# Tuning a minibinder against holo-[acyl-carrier-protein] synthase

The target was holo-[acyl-carrier-protein] synthase from Bacillota.

Target sequence: MILGVGVDIIEINRIEKIIKKNKRFLTKIYTNRELDYLKEKNFESYAGYFCAKEAVSKALGTGITFKWTDIEILKDGSVPIVVLHNKAFQAANQKGIKRVHISISHCRDYATAFAVAEG

Starting binder sequence: SEEETLRMMRAFAETADDAEEARELLEDYLELKFDLGKASPGSLRRMAEMVDQVVREYEERKAAEAAQ

Predicted complex (target, then binder):
């Protein structure tokens, strides 16, 4: 059963600008494992992961405040997967959400992500 | 919507170590999500109000946590 959906879109150059302006942004948004993967990638990948976290947050809905790093995007092969930690995990459990699926895409100027919360 | 924006701002502020950092992160988040160069003066004022609101909420939560 679909219990929530979320979508987000952002201009890649805005992610680039903020990261160059404030490097603390990186550690406040992305986990260490995400940063290890992303350090070899271009800014479209950073933007894609940001969009994925926003989309997942929207799919989880309201009720519990959690940190951005409580939503972790990892790779299973070429497929992005969602791992929820701490209060994000608790929010999912309270709503009966068993899995969150995502898809990430980008073009030259934009990144987007879509999330489905399955229960 | 403004409700979704406030929720995301609250989540972003929760990553901060103190209120000053929370304000900086929230201002960066709004610059990331919105074209501030094209925003009306009214929209900019509303965004500033939202930052103030979320920072006050952050301070209240941290004070409550310190008190138990």
């Amino acid at each position: 059963m679909i219990l929530g959906v979320g979508v987000d879109i952002i201009e890649i150059n805005r992610i680039e600008k903020i990261i160059k302006k404030n490097k603390r942004f990186l550690t406040k948004i992305y986990t260490n494992r995400e940063l290890d993967y992303l350090k070899e990638k271009n800014f479209e990948s950073y933007a894609g992961y940001f969009c994925a976290k926003e989309a997942v947050s929207k799919a989880l809905g309201t009720g519990i405040t959690f940190k951005w790093t409580d939503i972790e995007i990892l790779k299973d092969g070429s497929v992005p997967i969602v791992v929820l930690h701490n209060k994000a995990f608790q929010a999912a459990n309270q709503k009966g959400i068993k899995r969150v699926h995502i898809s990430i895409s980008h073009c030259r100027d934009y990144a987007t992500a879509f999330a489905v919360a399955e229960g | 919507s403004e409700e979704e924006t406030l929720r995301m701002m609250r989540a972003f502020a929760e990553t901060a170590d103190d209120a000053e950092e929370a304000r900086e992160l929230l201002e960066d988040y709004l610059e990331l999500k919105f074209d501030l160069g094209k925003a009306s003066p009214g929209s900019l004022r509303r965004m500033a109000e939202m930052v103030d609101q979320v920072v006050r909420e952050y301070e209240e939560r941290k004070a409550a946590e310190a008190a138990q």

All structures and changes in binding described here were predicted by a model, not measured in the lab.

## 1. D35P

The starting design served as the first lead. Its D35, in the loop after helix 2, formed a salt bridge with target R14 and was changed to proline.

The variant scored level with the start and was not kept. P35 only grazed target R14, which suggests that the salt bridge contributed little.

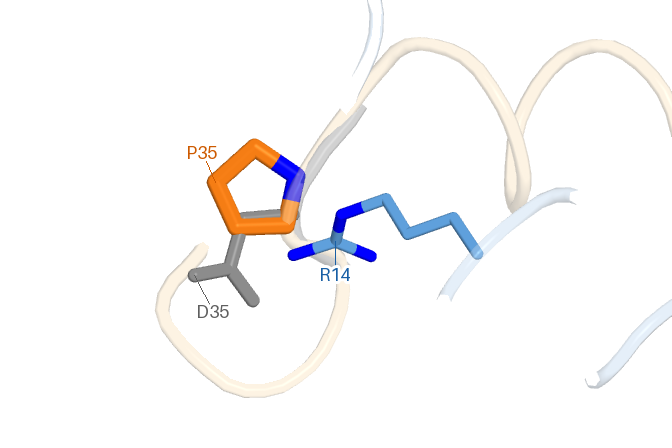
D35P beside target R14, with the old side chain in gray, the new one in orange and the target in blue. Only one of the repeated predictions is pictured each time, with dashes for its possible hydrogen bonds; the text counts only contacts that most of the models share.

## 2. L32I

Binder L32, on helix 2, sat among target I10, R14, I15, I18 and F50. L32I moved the branch in its side chain closer to the backbone.

This variant scored above the start and became the current lead. I32 kept the hydrophobic partners, added target F25 and made a backbone hydrogen bond to target R14. Elsewhere, binder Y29 reached target W68, and binder K33 drew near the similarly charged target K58. Since leucine and isoleucine are the same size, the gain probably came from shape.

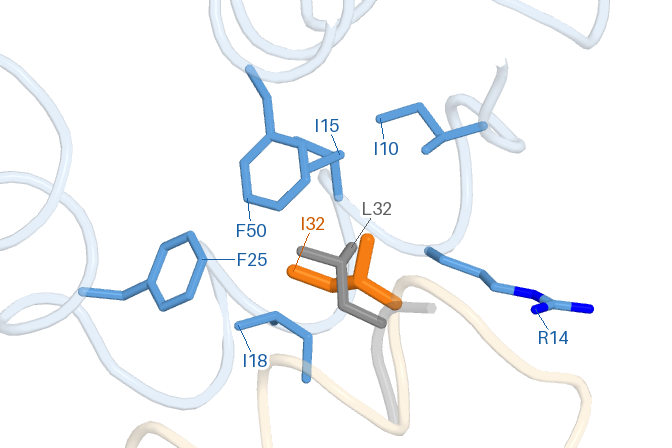
L32I among target I10, R14, I15, I18, F25 and F50.

## 3. R7M

On helix 1, binder R7 hydrogen-bonded to target S57 and the backbone of G61, and leaned against T62. Methionine replaced it with an uncharged chain.

Predicted binding was essentially unchanged, and the lead retained R7. M7 lay against target S57, G61, T62 and F66, so nonpolar contact may have compensated for hydrogen bonds that were of modest value.

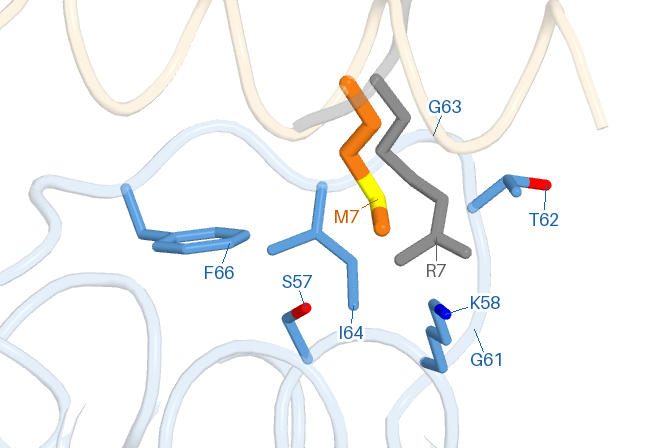
R7M with target S57, G61, T62 and F66.

## 4. E14L

Binder E14, on helix 1, rested against the target loop residues T65 and F66. E14L exchanged its charged side chain for a hydrophobic one.

By the model, the variant was less likely to bind than the current lead, and it was dropped. L14 touched the same residues, while binder R7 lost its hydrogen bond to target G61. R7M had given up that bond without penalty, so a likelier explanation is that position 14 prefers a polar side chain.

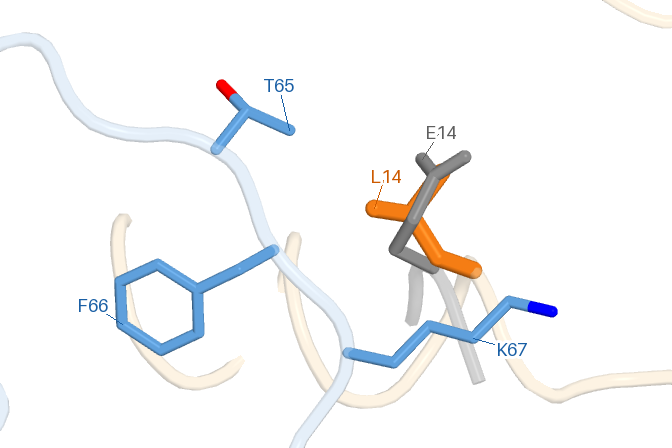
E14L beside target T65, F66 and K67.

## 5. M8K

M8K put a positive charge on helix 1, where the binder's methionine nestled against target E54, S57 and W68.

The variant scored below the current lead and was set aside. K8 formed a salt bridge with target E54 but no longer touched S57 or W68, and the bond from binder R7 to target G61 was lost. The ion pair probably could not repay the lost packing and the cost of drawing a charge out of water.

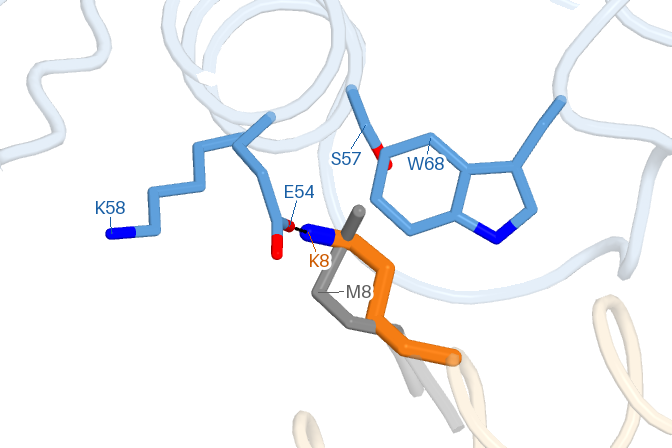
M8K with target E54, S57, K58 and W68.

## 6. T15Y

Binder T15, late in helix 1, touched target K28 and hydrogen-bonded to the backbone of target W68. T15Y introduced an aromatic ring there.

The result was expected to be a much weaker binder, so the lead stood. Y15 contacted target K67 and made a backbone hydrogen bond to K28, but the bond to W68 was gone. Binder Y29 also lost its packing against target E54, and binder R7 its bond to target G61. The ring may have been too bulky, shifting other parts of the interface.

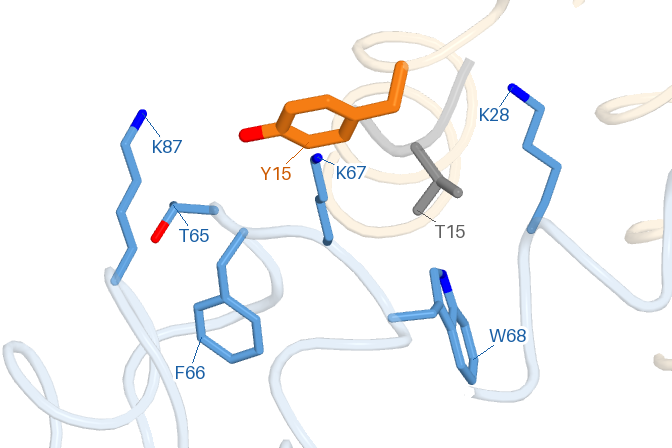
T15Y near target K28, K67 and W68.

## 7. M8F

Binder M8, still in contact with target E54, S57 and W68, was changed to phenylalanine.

This variant scored below the current lead and was not carried forward. F8 touched target E54, S57 and K58 but not W68, and binder Y29 no longer lay against target E54. A rigid ring probably followed this surface less well than flexible methionine.

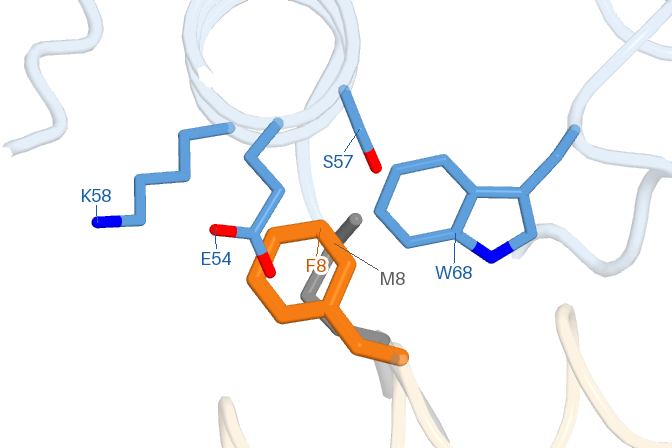
M8F among target E54, S57, K58 and W68.

## 8. F12L

Binder F12, on helix 1, met a hydrophobic patch formed by target F25, I29 and W68. F12L made the side chain smaller while keeping it nonpolar.

The model rated this variant more likely to bind, and it became the current lead, carrying L32I/F12L. L12 touched only target W68, and binder K33 was no longer close to target K58. The reduced contact does not explain the gain, although eased crowding or charge repulsion might.

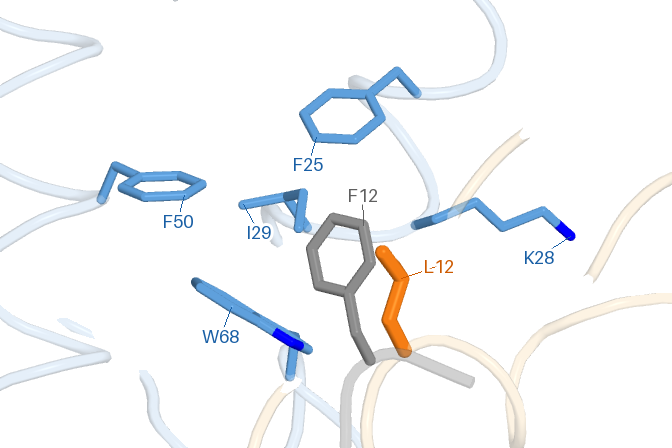
F12L with target F25, I29 and W68.

## 9. L25R

On helix 2, binder L25 lay against target F25 and K28. It was changed to arginine, which is longer and positively charged.

The variant scored far below the current lead and was discarded. The binder adopted a different pose, with its R25 near the positive charge of target K67. Arginine was probably a poor match for the original site, which pairs a hydrophobic ring with a lysine.

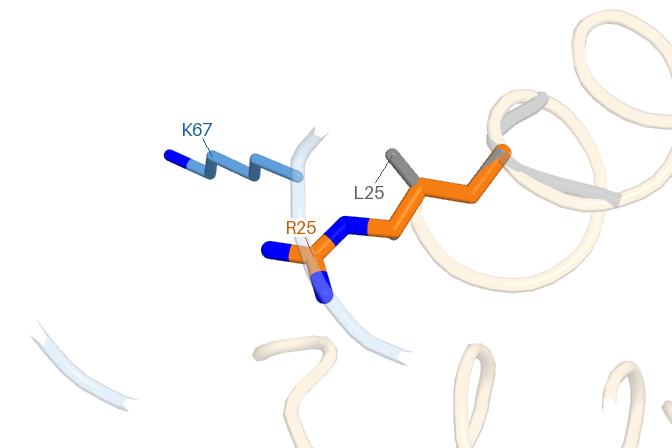
L25R near target K67, with the old binder laid onto the new pose.

## 10. F34W

Binder F34, in the loop after helix 2, made a backbone hydrogen bond to target R14. F34W enlarged its aromatic side chain.

By the model, binding was about as likely as before, and F34 stayed. W34 made the same bond, which fits a contact that depends on the main chain more than on the ring.

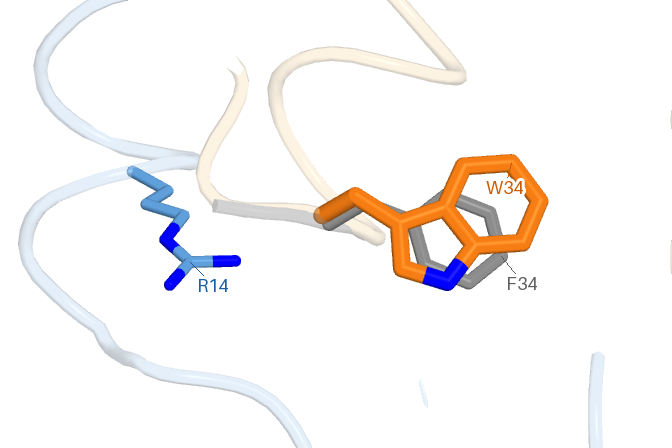
F34W beside target R14.

## 11. E14R

In the current lead, binder E14 touched target T65. E14R reversed its charge and lengthened the side chain.

Expected to be a stronger binder, this variant took over as the lead, now L32I/F12L/E14R. The binder's new R14 lay along target T65 and K67, and binder R7 gained contact with target F66. No salt bridge appeared, so the benefit may have come from reach: arginine can lay its stem along a loop while leaving its charged tip in water.

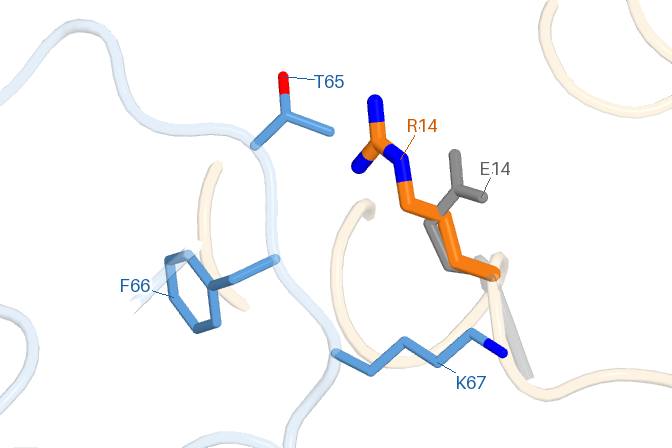
E14R with target T65, F66 and K67.

## 12. R14Y

Binder R14, resting on target T65 and K67, was then changed to tyrosine.

The variant scored below the current lead, so arginine remained. Y14 kept contact with target K67 but lost T65. Binder T15 no longer rested against target K28, although binder D17 gained a salt bridge with target R24. Together with E14L, this suggests that a long, flexible, polar side chain suits the position better than a more hydrophobic one.

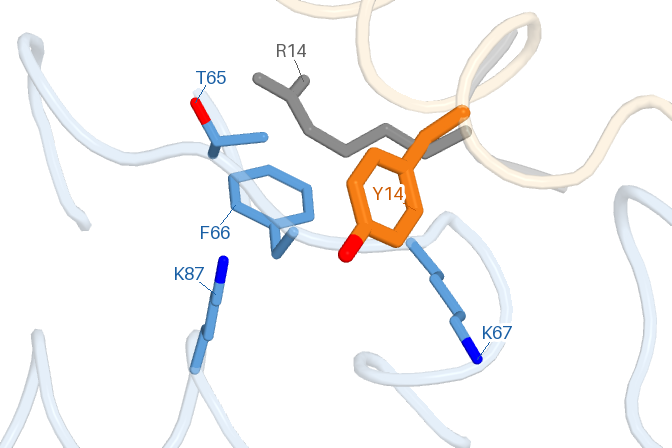
Binder change R14Y beside target T65, F66 and K67.

## 13. M8F

M8F was tried again in the updated lead. Here binder M8 touched target E54, S57, F66 and W68 and made a backbone hydrogen bond to W68.

The variant was expected to be a weaker binder and was dropped. F8 kept those contacts and added target K58. However, binder A11 lost packing against target K67, as did binder Y29 against target E54, while binder R7 traded target F66 for a hydrogen bond to G61. Y29 was disturbed in both M8F variants, which hints that the ring crowded it.

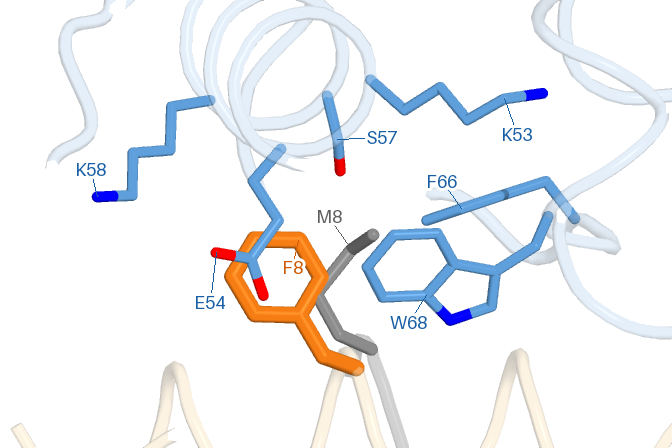
M8F with target E54, S57, K58, F66 and W68.

## 14. T15W

Binder T15 now sat against target K28 and K67, with a backbone hydrogen bond to K28. It was replaced by tryptophan.

By the model, this variant was far less likely to bind, and the lead was unchanged. W15 preserved those contacts and added a hydrogen bond to target T69, so the contacts do not account for the drop. As with tyrosine, bulk is a plausible cause.

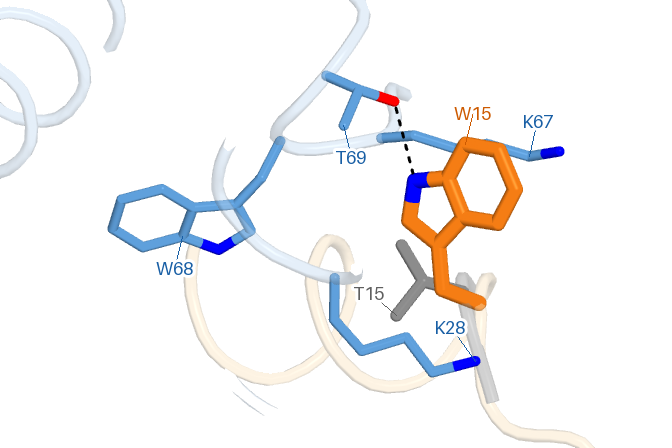
T15W among target K28, K67, W68 and T69.

## 15. Y29L

Binder Y29, on helix 2, fitted against target F50, E54 and W68 and hydrogen-bonded to E54. Y29L removed both its ring and its hydroxyl.

The variant scored far below the current lead and was not kept. L29 only brushed target F25, F50 and W68. Contacts shifted elsewhere too: binder E4 lost target K58, and binder R7 left target S57 and F66 for T65. Tyrosine probably suits this site because it can fill an aromatic pocket while bonding to the neighboring acid.

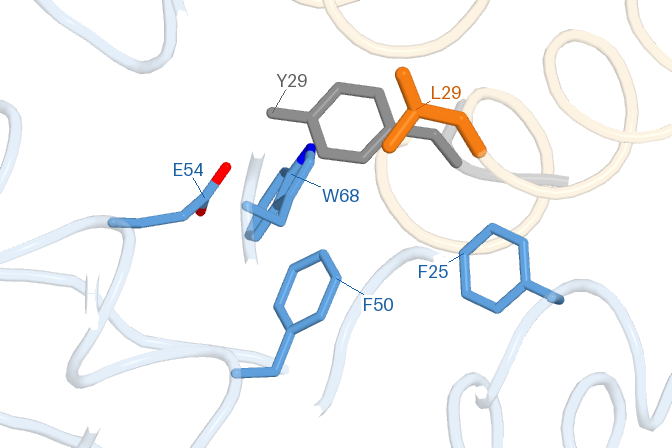
Y29L with target F25, F50, E54 and W68.

## 16. R7D

Binder R7 hydrogen-bonded to target S57 and touched F66. R7D substituted a short, negatively charged side chain.

The variant scored on a par with the current lead, which kept arginine. D7 contacted target T62 and hydrogen-bonded to the backbone of G63. Binder E3 also reached target T62, while binder K33 approached target K58. This target loop appears able to accommodate quite different side chains.

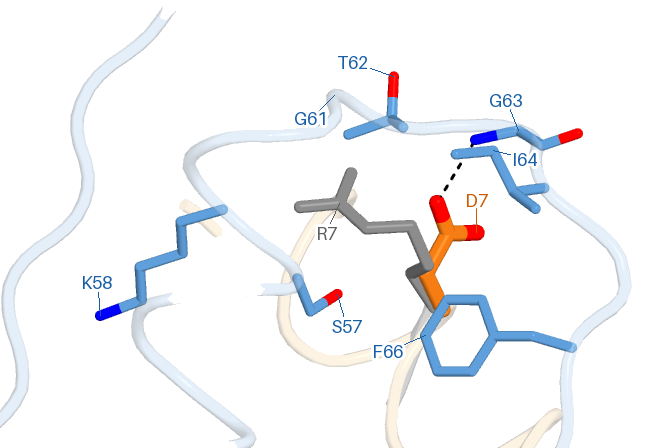
R7D near target S57, T62, G63 and F66.

## 17. T15G

T15G removed the side chain of binder T15, a residue that touched target K28 and K67 and made a backbone hydrogen bond to K28.

This variant scored above the current lead and replaced it. G15 retained only the backbone bond. Glycine usually costs a helix some stability, but near the helix end that cost may be small. Given the results with tyrosine and tryptophan, relief of crowding is the likely reason for the gain.

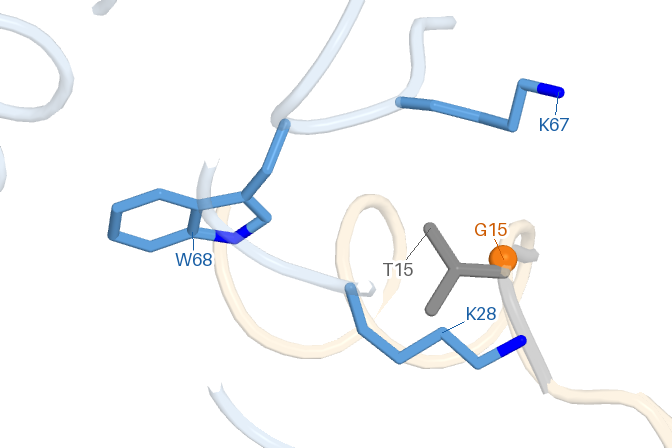
T15G beside target K28, K67 and W68.

## The best design and what the predictions favor

The best design carried F12L/E14R/T15G/L32I. It scored far above the start, and its interface was predicted with confidence.

Final binder sequence: SEEETLRMMRALARGADDAEEARELLEDYLEIKFDLGKASPGSLRRMAEMVDQVVREYEERKAAEAAQ

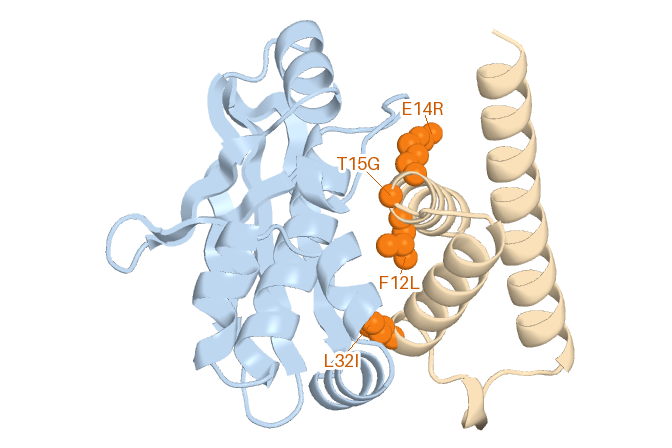
The final complex, with the target in pale blue, the binder in pale orange and the side chains that differ from the start as orange spheres.

The predictions favor a largely hydrophobic core built from binder positions 8, 12, 25, 29 and 32. On helix 1, they prefer flexible methionine at 8 and leucine over phenylalanine at 12, both against target W68. On helix 2, they prefer leucine at 25 against target F25, tyrosine at 29 between target F50, E54 and W68, and isoleucine at 32 among target I15, I18, F25 and F50. Beside this core, they favor a long polar side chain such as arginine at 14 and minimal bulk at 15.

Salt bridges surrounded the modelled core, with binder D17, E21, D28 and E31 facing target K17, K21, R24 and K28, and binder K33 pairing with target D8 and E54. Those binder residues were never varied, so their importance is untested. Binder positions 7, 34 and 35 tolerated the changes tried.

In the binder, the predictions argue most strongly against large rings at 15, arginine at 25 and trimming the tyrosine at 29 to leucine. They also disfavor lysine or phenylalanine at 8, and leucine or tyrosine at 14.